The target was the bacterial HTH-type transcriptional regulator IscR.

Target sequence: MNVSTKGRYALRALTHLAESFLKNDNKPVSIKHISERENISNRYLENIFVTLRKASIIKSIKGEKGGFMLAKPPKDISVYDVLEAVEKGVSPSKCVMNVKMCGNAQKCGIRKVWVGLDKVISGYLKQTKLSEVAENHTPQK

Starting minibinder: DVFLAMRQYLRERGYDSSREVVERLFDRFLRAAAIEVGRDDYFDALDGFEDEDEAIRAMRRFLDRNL

Co-folded model of the target and the binder:
Amino acid sequence: MNVSTKGRYALRALTHLAESFLKNDNKPVSIKHISERENISNRYLENIFVTLRKASIIKSIKGEKGGFMLAKPPKDISVYDVLEAVEKGVSPSKCVMNVKMCGNAQKCGIRKVWVGLDKVISGYLKQTKLSEVAENHTPQK
Amino acid sequence: DVFLAMRQYLRERGYDSSREVVERLFDRFLRAAAIEVGRDDYFDALDGFEDEDEAIRAMRRFLDRNL
């Protein structure tokens, strides 16, 4: 299983908003600040944030002291929610579809193995909250 | 960490590695990479490589050709 670059970058960026929520009165955080701390391109991060806002994971705050903040507490945002928002299609379960491409009834048992694995992975990601991720993150230098 | 790798590669070779310069080169790289990996949206280019190491190698080739 491979988490996309967009998924990894989204999680790294969201830890800054989660940190603000937990430790800094949920003050808005700018894309420029996150871009500098994480070494992610400003334009790339802007693109990710459009997607996260459309999924109601973040909201924008207008004005000169504006920026972005989480739309809900980080304990209520799962890693699964973030990855689903930024991944096109079924990123955590892409391997399930590959079994059907082999095109054989004898593959039903093998497909059950991949479906079972997908359920375990999805369950873990749904249980893992953004608040937990933020406590353990070290920004890129 | 392709952006960070680009900054490091430029600095090691004595090129301007200021954030403004790297941002522009990175954007140009993504556009070229999207064509290479067959993605319509160039913000999807990095996910078109087999892994991050392949993306970094492609980025270095891009710089070698364009610097």

Every structure and binding outcome below was computed, and none was measured.

## Round 1: position 4

When we introduced leucine 4 to glutamine, we saw looser predicted binding. In the binder's first helix, Leu4 had rested against target Asn39. Glutamine kept that contact and added a hydrogen bond, while binder Asp1 stopped packing against target Gln140. The new bond may not have repaid the cost of stripping water from an amide. Leucine stayed.

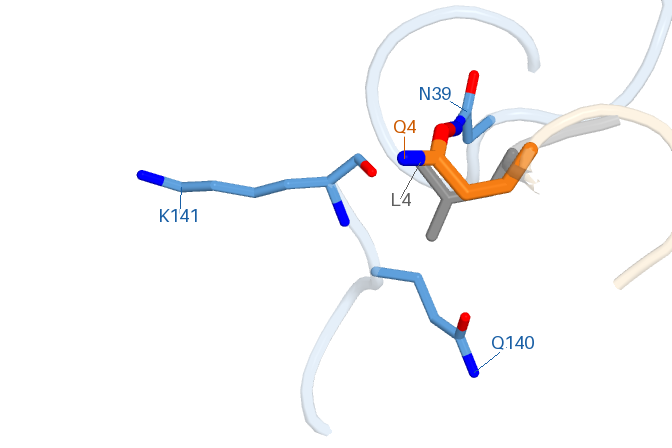
Leucine 4 to glutamine, with the old side chain gray, the new one orange, and target Asn39, Gln140 and Lys141 blue. Each close-up shows one of several predicted models, with close polar atoms joined by dashes; only those that persist from model to model count as bonds in the text.

## Round 2: positions 2, 7 and 43

Checked valine 2 to threonine, arginine 7 to leucine and phenylalanine 43 to methionine in silico; the set looked like an upgrade and became the running best. Binder position 2 still only grazed target Tyr9, and position 7 lost its hydrogen bond to target Asn39. In the third helix, Met43 covered target Arg43, Tyr44 and Asn47 as phenylalanine had. Its flexible chain may have fitted better, but the contacts did not explain the gain or single out a mutation.

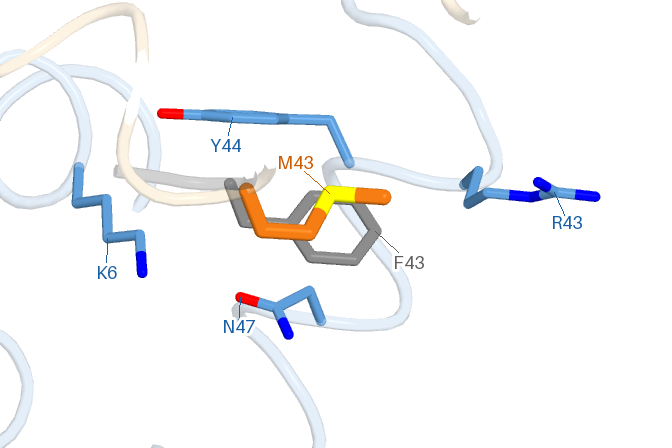
Phenylalanine 43 to methionine, with target Lys6, Arg43, Tyr44 and Asn47.

## Round 3: positions 23, 26 and 44

With glutamate 23 to lysine, phenylalanine 26 to tryptophan and aspartate 44 to tryptophan in place, the binder was predicted to fall far short of the running best. It could not be placed reliably. In its second helix, Glu23 had hydrogen-bonded to target Ser41 and the Asn42 backbone, and binder Phe26 had leaned on that serine. Binder Asp44 had formed a salt bridge with target Lys6. Charge reversal and bulky rings plausibly disrupted these contacts.

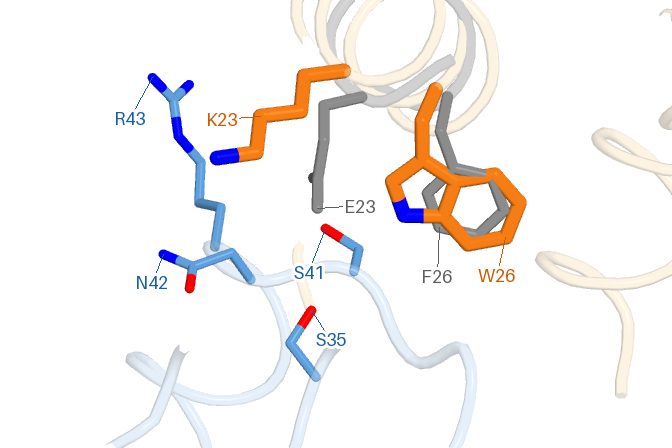
Glutamate 23 to lysine and phenylalanine 26 to tryptophan, overlaid on the earlier pose near target Ser41 and Asn42.

## Round 4: positions 4 and 19

Introducing leucine 4 to glutamine and arginine 19 to valine gave much looser predicted binding, with no dependable pose. From the second helix, binder Arg19 had hydrogen-bonded to target Ser35, Asn39 and the Ser35 and Ile40 backbones. Valine's side chain cannot donate such bonds, although Gln4 had already been unfavorable alone.

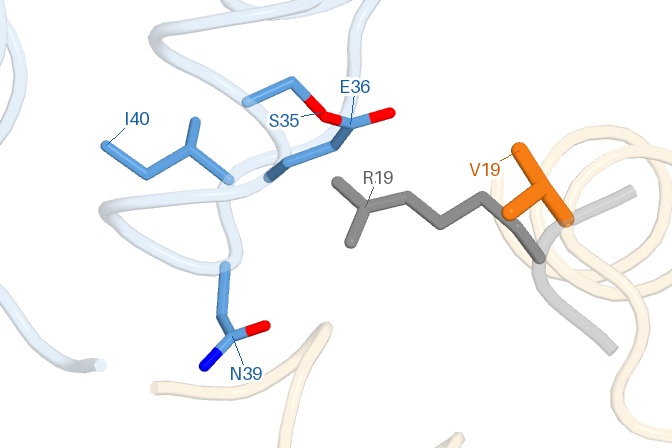
Arginine 19 to valine, with target Ser35, Glu36, Asn39 and Ile40.

## Round 5: positions 3 and 43

Checked phenylalanine 3 to tyrosine and methionine 43 to glutamate in silico; the pair looked like a large downgrade and left the pose uncertain. Binder Phe3 had lain across target Asn39, Ile40 and Ser41, and binder Met43 against the target helix bearing Tyr44. Both mutations put polar groups at packing positions, where burial was probably costly.

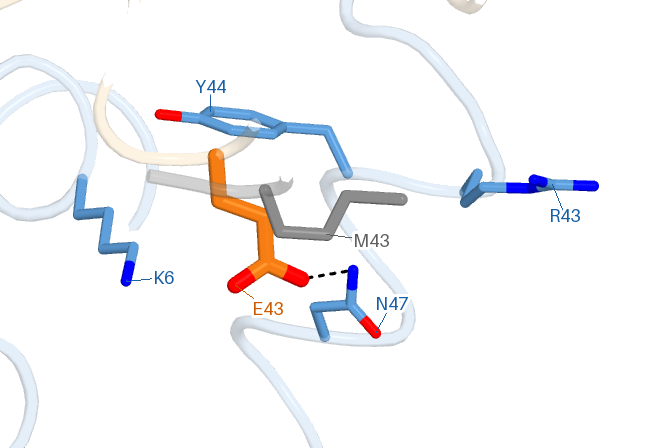
Methionine 43 to glutamate, with target Lys6, Arg43, Tyr44 and Asn47.

## Round 6: positions 3, 19 and 23

With phenylalanine 3 to leucine, arginine 19 to glutamine and glutamate 23 to isoleucine in place, the modelled binder greatly underperformed the running best. No trustworthy pose emerged. The original residues had all gripped the target between Ser35 and Asn42, so losing an aromatic ring and charged hydrogen-bonding groups together may have released that stretch.

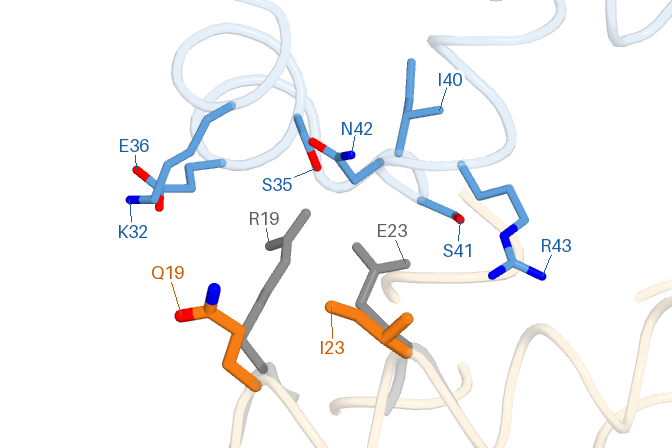
Arginine 19 to glutamine and glutamate 23 to isoleucine, overlaid on the earlier pose near target Ser35, Ile40, Ser41 and Asn42.

## Round 7: positions 1, 3 and 43

When we introduced aspartate 1 to tryptophan, phenylalanine 3 to valine and methionine 43 to serine, predicted binding became far looser and the placement unclear. At the binder's tip, Asp1 had made a salt bridge with target Arg12 and hydrogen bonds to target Tyr9 and Gln140. Tryptophan removed the charge, while the smaller residues at 3 and 43 probably left packing gaps.

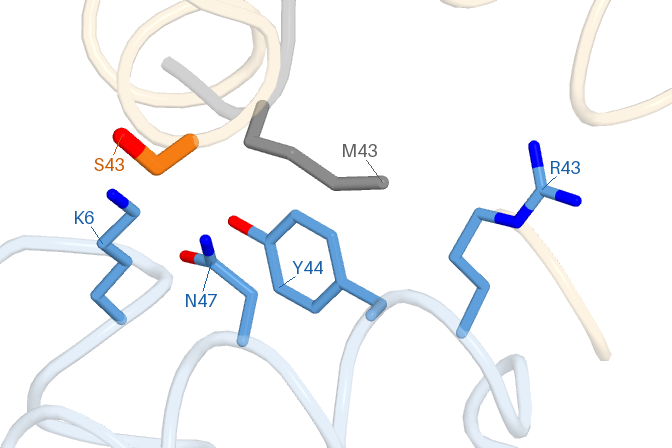
Methionine 43 to serine, overlaid on the earlier pose near target Arg43, Tyr44 and Asn47.

## Round 8: positions 1 and 44

Checked aspartate 1 to tyrosine and aspartate 44 to glutamine in silico; this looked like a steep downgrade, without a reliable complex. These binder acids had paired with target Arg12 and Lys6, respectively. Neutral replacements cannot form salt bridges, suggesting that this basic target helix favored negative partners.

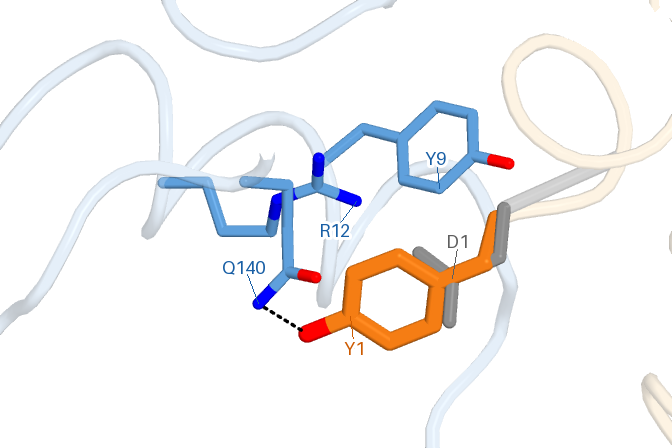
Aspartate 1 to tyrosine, with target Tyr9, Arg12 and Gln140.

## Round 9: positions 1, 23 and 47

With aspartate 1 to glycine, glutamate 23 to asparagine and aspartate 47 to glutamate in place, the binder was predicted to trail the running best. Its Gly1 lacked the bridge to target Arg12, and its shorter Asn23 held target Asn42 but lost Ser41. Binder Phe3 and Arg19 also let go of target Ile40. Binder Glu47 stayed against target Ser4 and Thr5 and added a hydrogen bond to the target Lys6 backbone, apparently too little to compensate.

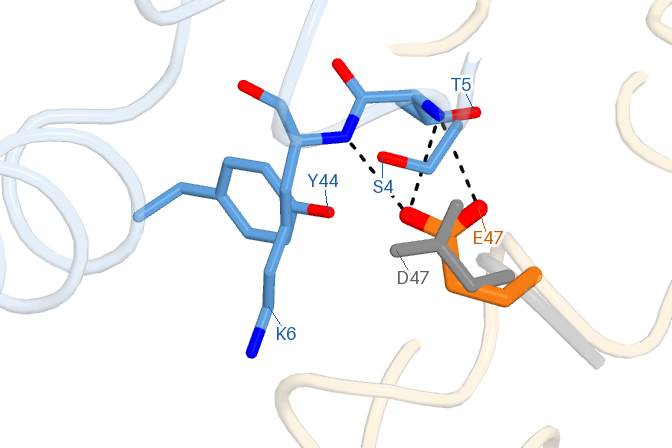
Aspartate 47 to glutamate, with target Ser4, Thr5, Lys6 and Tyr44.

## Round 10: position 19

Introducing arginine 19 to glutamine alone gave looser predicted binding. Arginine's hydrogen-bond network disappeared, and glutamine merely brushed target Ser35 and Asn42. New contacts from binder Leu4 to target Lys141 and binder Glu23 to target Asn42 did not make up the difference. The target's backbone carbonyls seemed to suit arginine's reach and donor-rich tip.

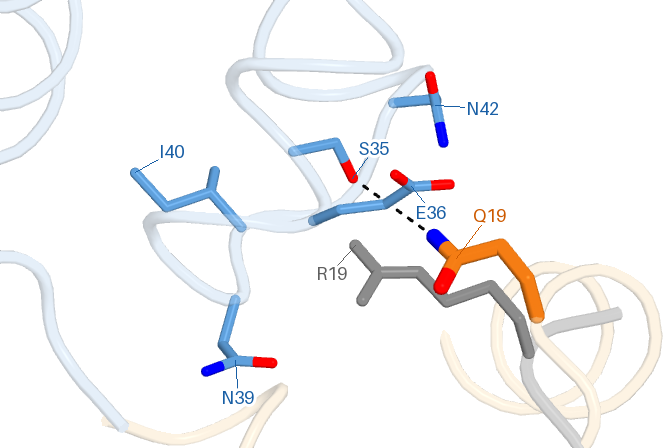
Arginine 19 to glutamine, with target Ser35, Glu36, Asn39, Ile40 and Asn42.

## Round 11: positions 1, 4 and 46

Checked aspartate 1 to lysine, leucine 4 to proline and leucine 46 to glutamine in silico; the set looked like a major downgrade, with no convincing pose. Lysine could have repelled target Arg12, proline could have distorted the binder's first helix, and glutamine made polar a side chain that had nestled against target Thr5 and Tyr44. Their effects could not be separated.

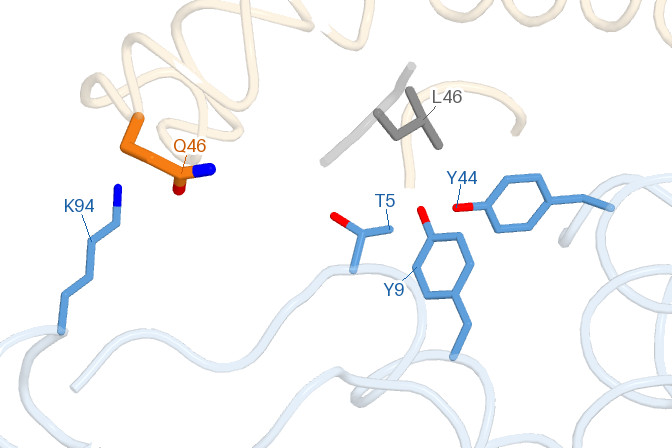
Leucine 46 to glutamine, overlaid on the earlier pose near target Thr5, Tyr9 and Tyr44.

## Round 12: positions 1 and 50

With aspartate 1 to asparagine and glutamate 50 to glycine in place, the modelled binder underperformed the running best. Its Asn1 left target Tyr9, Arg12 and Gln140 to bond with the target backbone at Glu38 and Asn39. Binder Phe3 lost target Ile40, and binder Glu23 lost its hydrogen bond to target Ser41. Glu50, in a binder loop, had only skimmed target Asn2, so the missing Arg12 salt bridge seemed the likelier cause, though glycine might have loosened the loop.

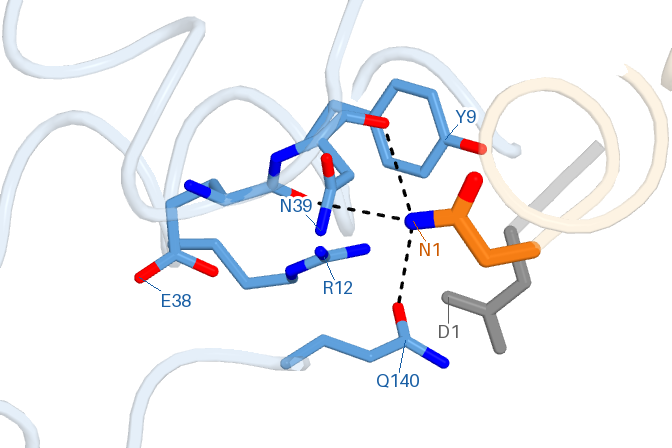
Aspartate 1 to asparagine, with target Tyr9, Arg12, Glu38, Asn39 and Gln140.

## Round 13: positions 7 and 50

When we introduced leucine 7 to arginine and glutamate 50 to proline, we saw tighter predicted binding, and both were carried forward. Binder Arg7 regained its hydrogen bond to target Asn39. Binder Pro50 made no lasting contact but may have stiffened its loop. Elsewhere, binder Asp47 gained a bond to the target Lys6 backbone, and binder Arg31 no longer sat near the like-charged target Arg43. Neither mutation was tested alone.

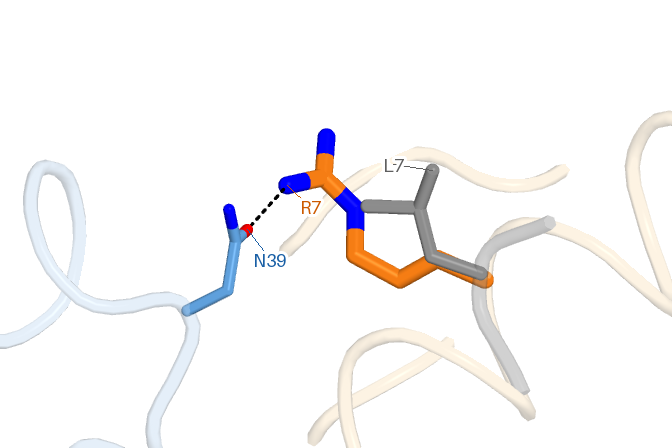
Leucine 7 to arginine, with target Asn39.

## Round 14: positions 19, 23 and 27

Checked arginine 19 to valine, glutamate 23 to tyrosine and aspartate 27 to glutamate in silico; this looked like a severe downgrade, and the binder's placement was unresolved. The first two mutations likely dismantled the second helix's hydrogen bonds to target Ser35, Ile40, Ser41 and Asn42. Binder Asp27 had paired with target Arg43, and glutamate kept that charge on a longer chain.

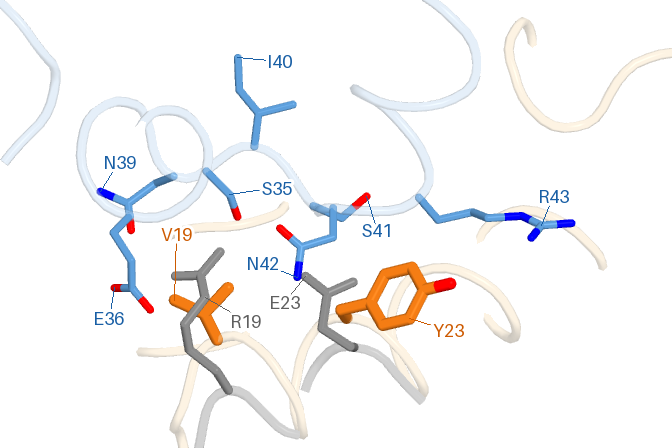
Glutamate 23 to tyrosine and arginine 19 to valine, with target Ser35, Ile40, Ser41 and Asn42.

## Round 15: positions 27, 46 and 47

With aspartate 27 to tyrosine, leucine 46 to glutamine and aspartate 47 to serine in place, the binder was predicted to lag far behind the running best, with no credible pose. It gave up an acid facing target Arg43, a nonpolar contact with target Thr5 and Tyr44, and a carboxylate suited to the target's Thr5 and Lys6 backbone. Any of these losses could have mattered.

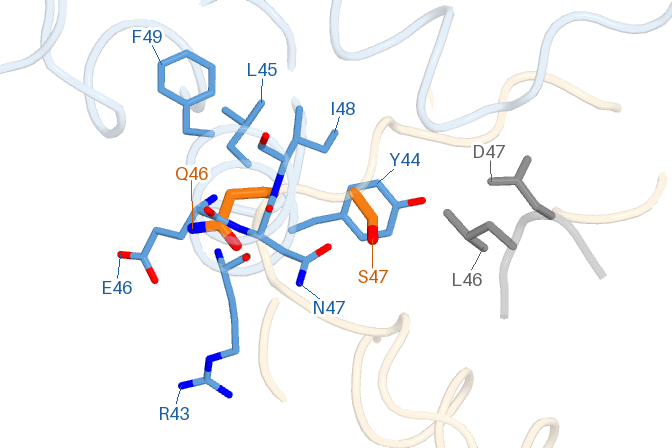
Aspartate 47 to serine and leucine 46 to glutamine, overlaid on the earlier pose with target Arg43 through Phe49.

## Round 16: position 30

Introducing leucine 30 to methionine gave tighter predicted binding and a new running best. Both side chains reached from the second helix to target Tyr44, and binder Met43 lost a backbone hydrogen bond to target Lys6. The contacts did not explain the gain, though unbranched methionine may have settled more closely against the ring.

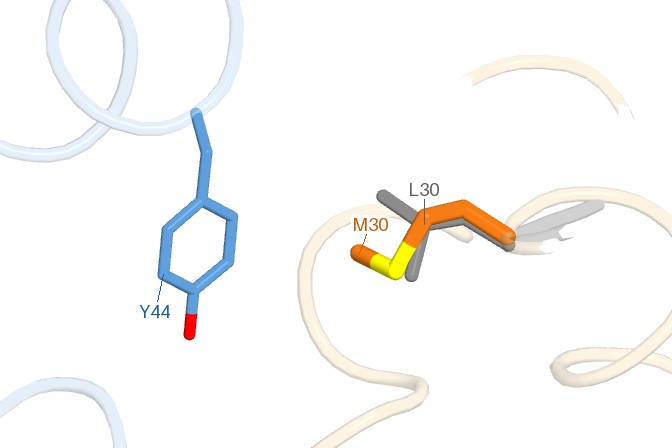
Leucine 30 to methionine, with target Tyr44.

## The overall best design

The design from round 16 was predicted to bind far better than the start. It carried valine 2 to threonine, leucine 30 to methionine, phenylalanine 43 to methionine and glutamate 50 to proline, with Arg7 restored.

Final sequence: DTFLAMRQYLRERGYDSSREVVERLFDRFMRAAAIEVGRDDYMDALDGFPDEDEAIRAMRRFLDRNL

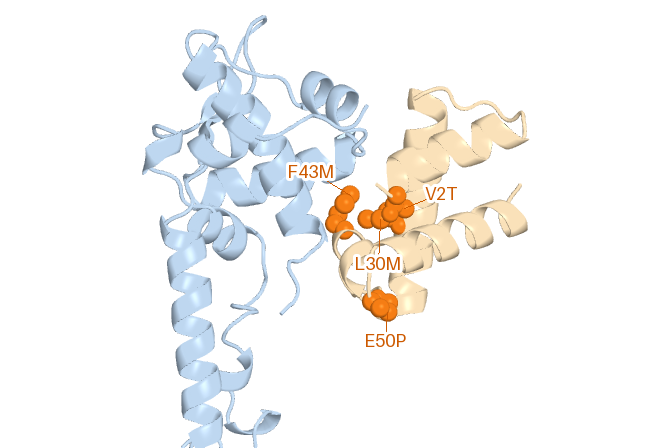
The final complex, with the target pale blue, the binder pale orange and side chains that differ from the start as orange spheres.

## What the predictions favored

The predictions favored nonpolar packing around target Tyr44, supplied by binder Met30, Met43 and Leu46. Along target Ser35 to Asn42, they favored packing by binder Phe3, Leu4 and Phe26, alongside long hydrogen-bonding side chains at binder Arg19, Glu23 and possibly Arg7. Acids suited the target's basic N-terminal region: binder Asp1, Asp44 and Glu52 paired with target Arg12, Lys6 and Arg8, respectively, while binder Asp47 held the nearby target backbone.

Only the preferences at binder positions 4, 19 and 30 were isolated by single mutations; the rest were inferred from combinations or modelled contacts. On that evidence, the changes to avoid were shortening Arg19, removing the acids at 1, 23 and 44, and making the packing positions smaller or more polar.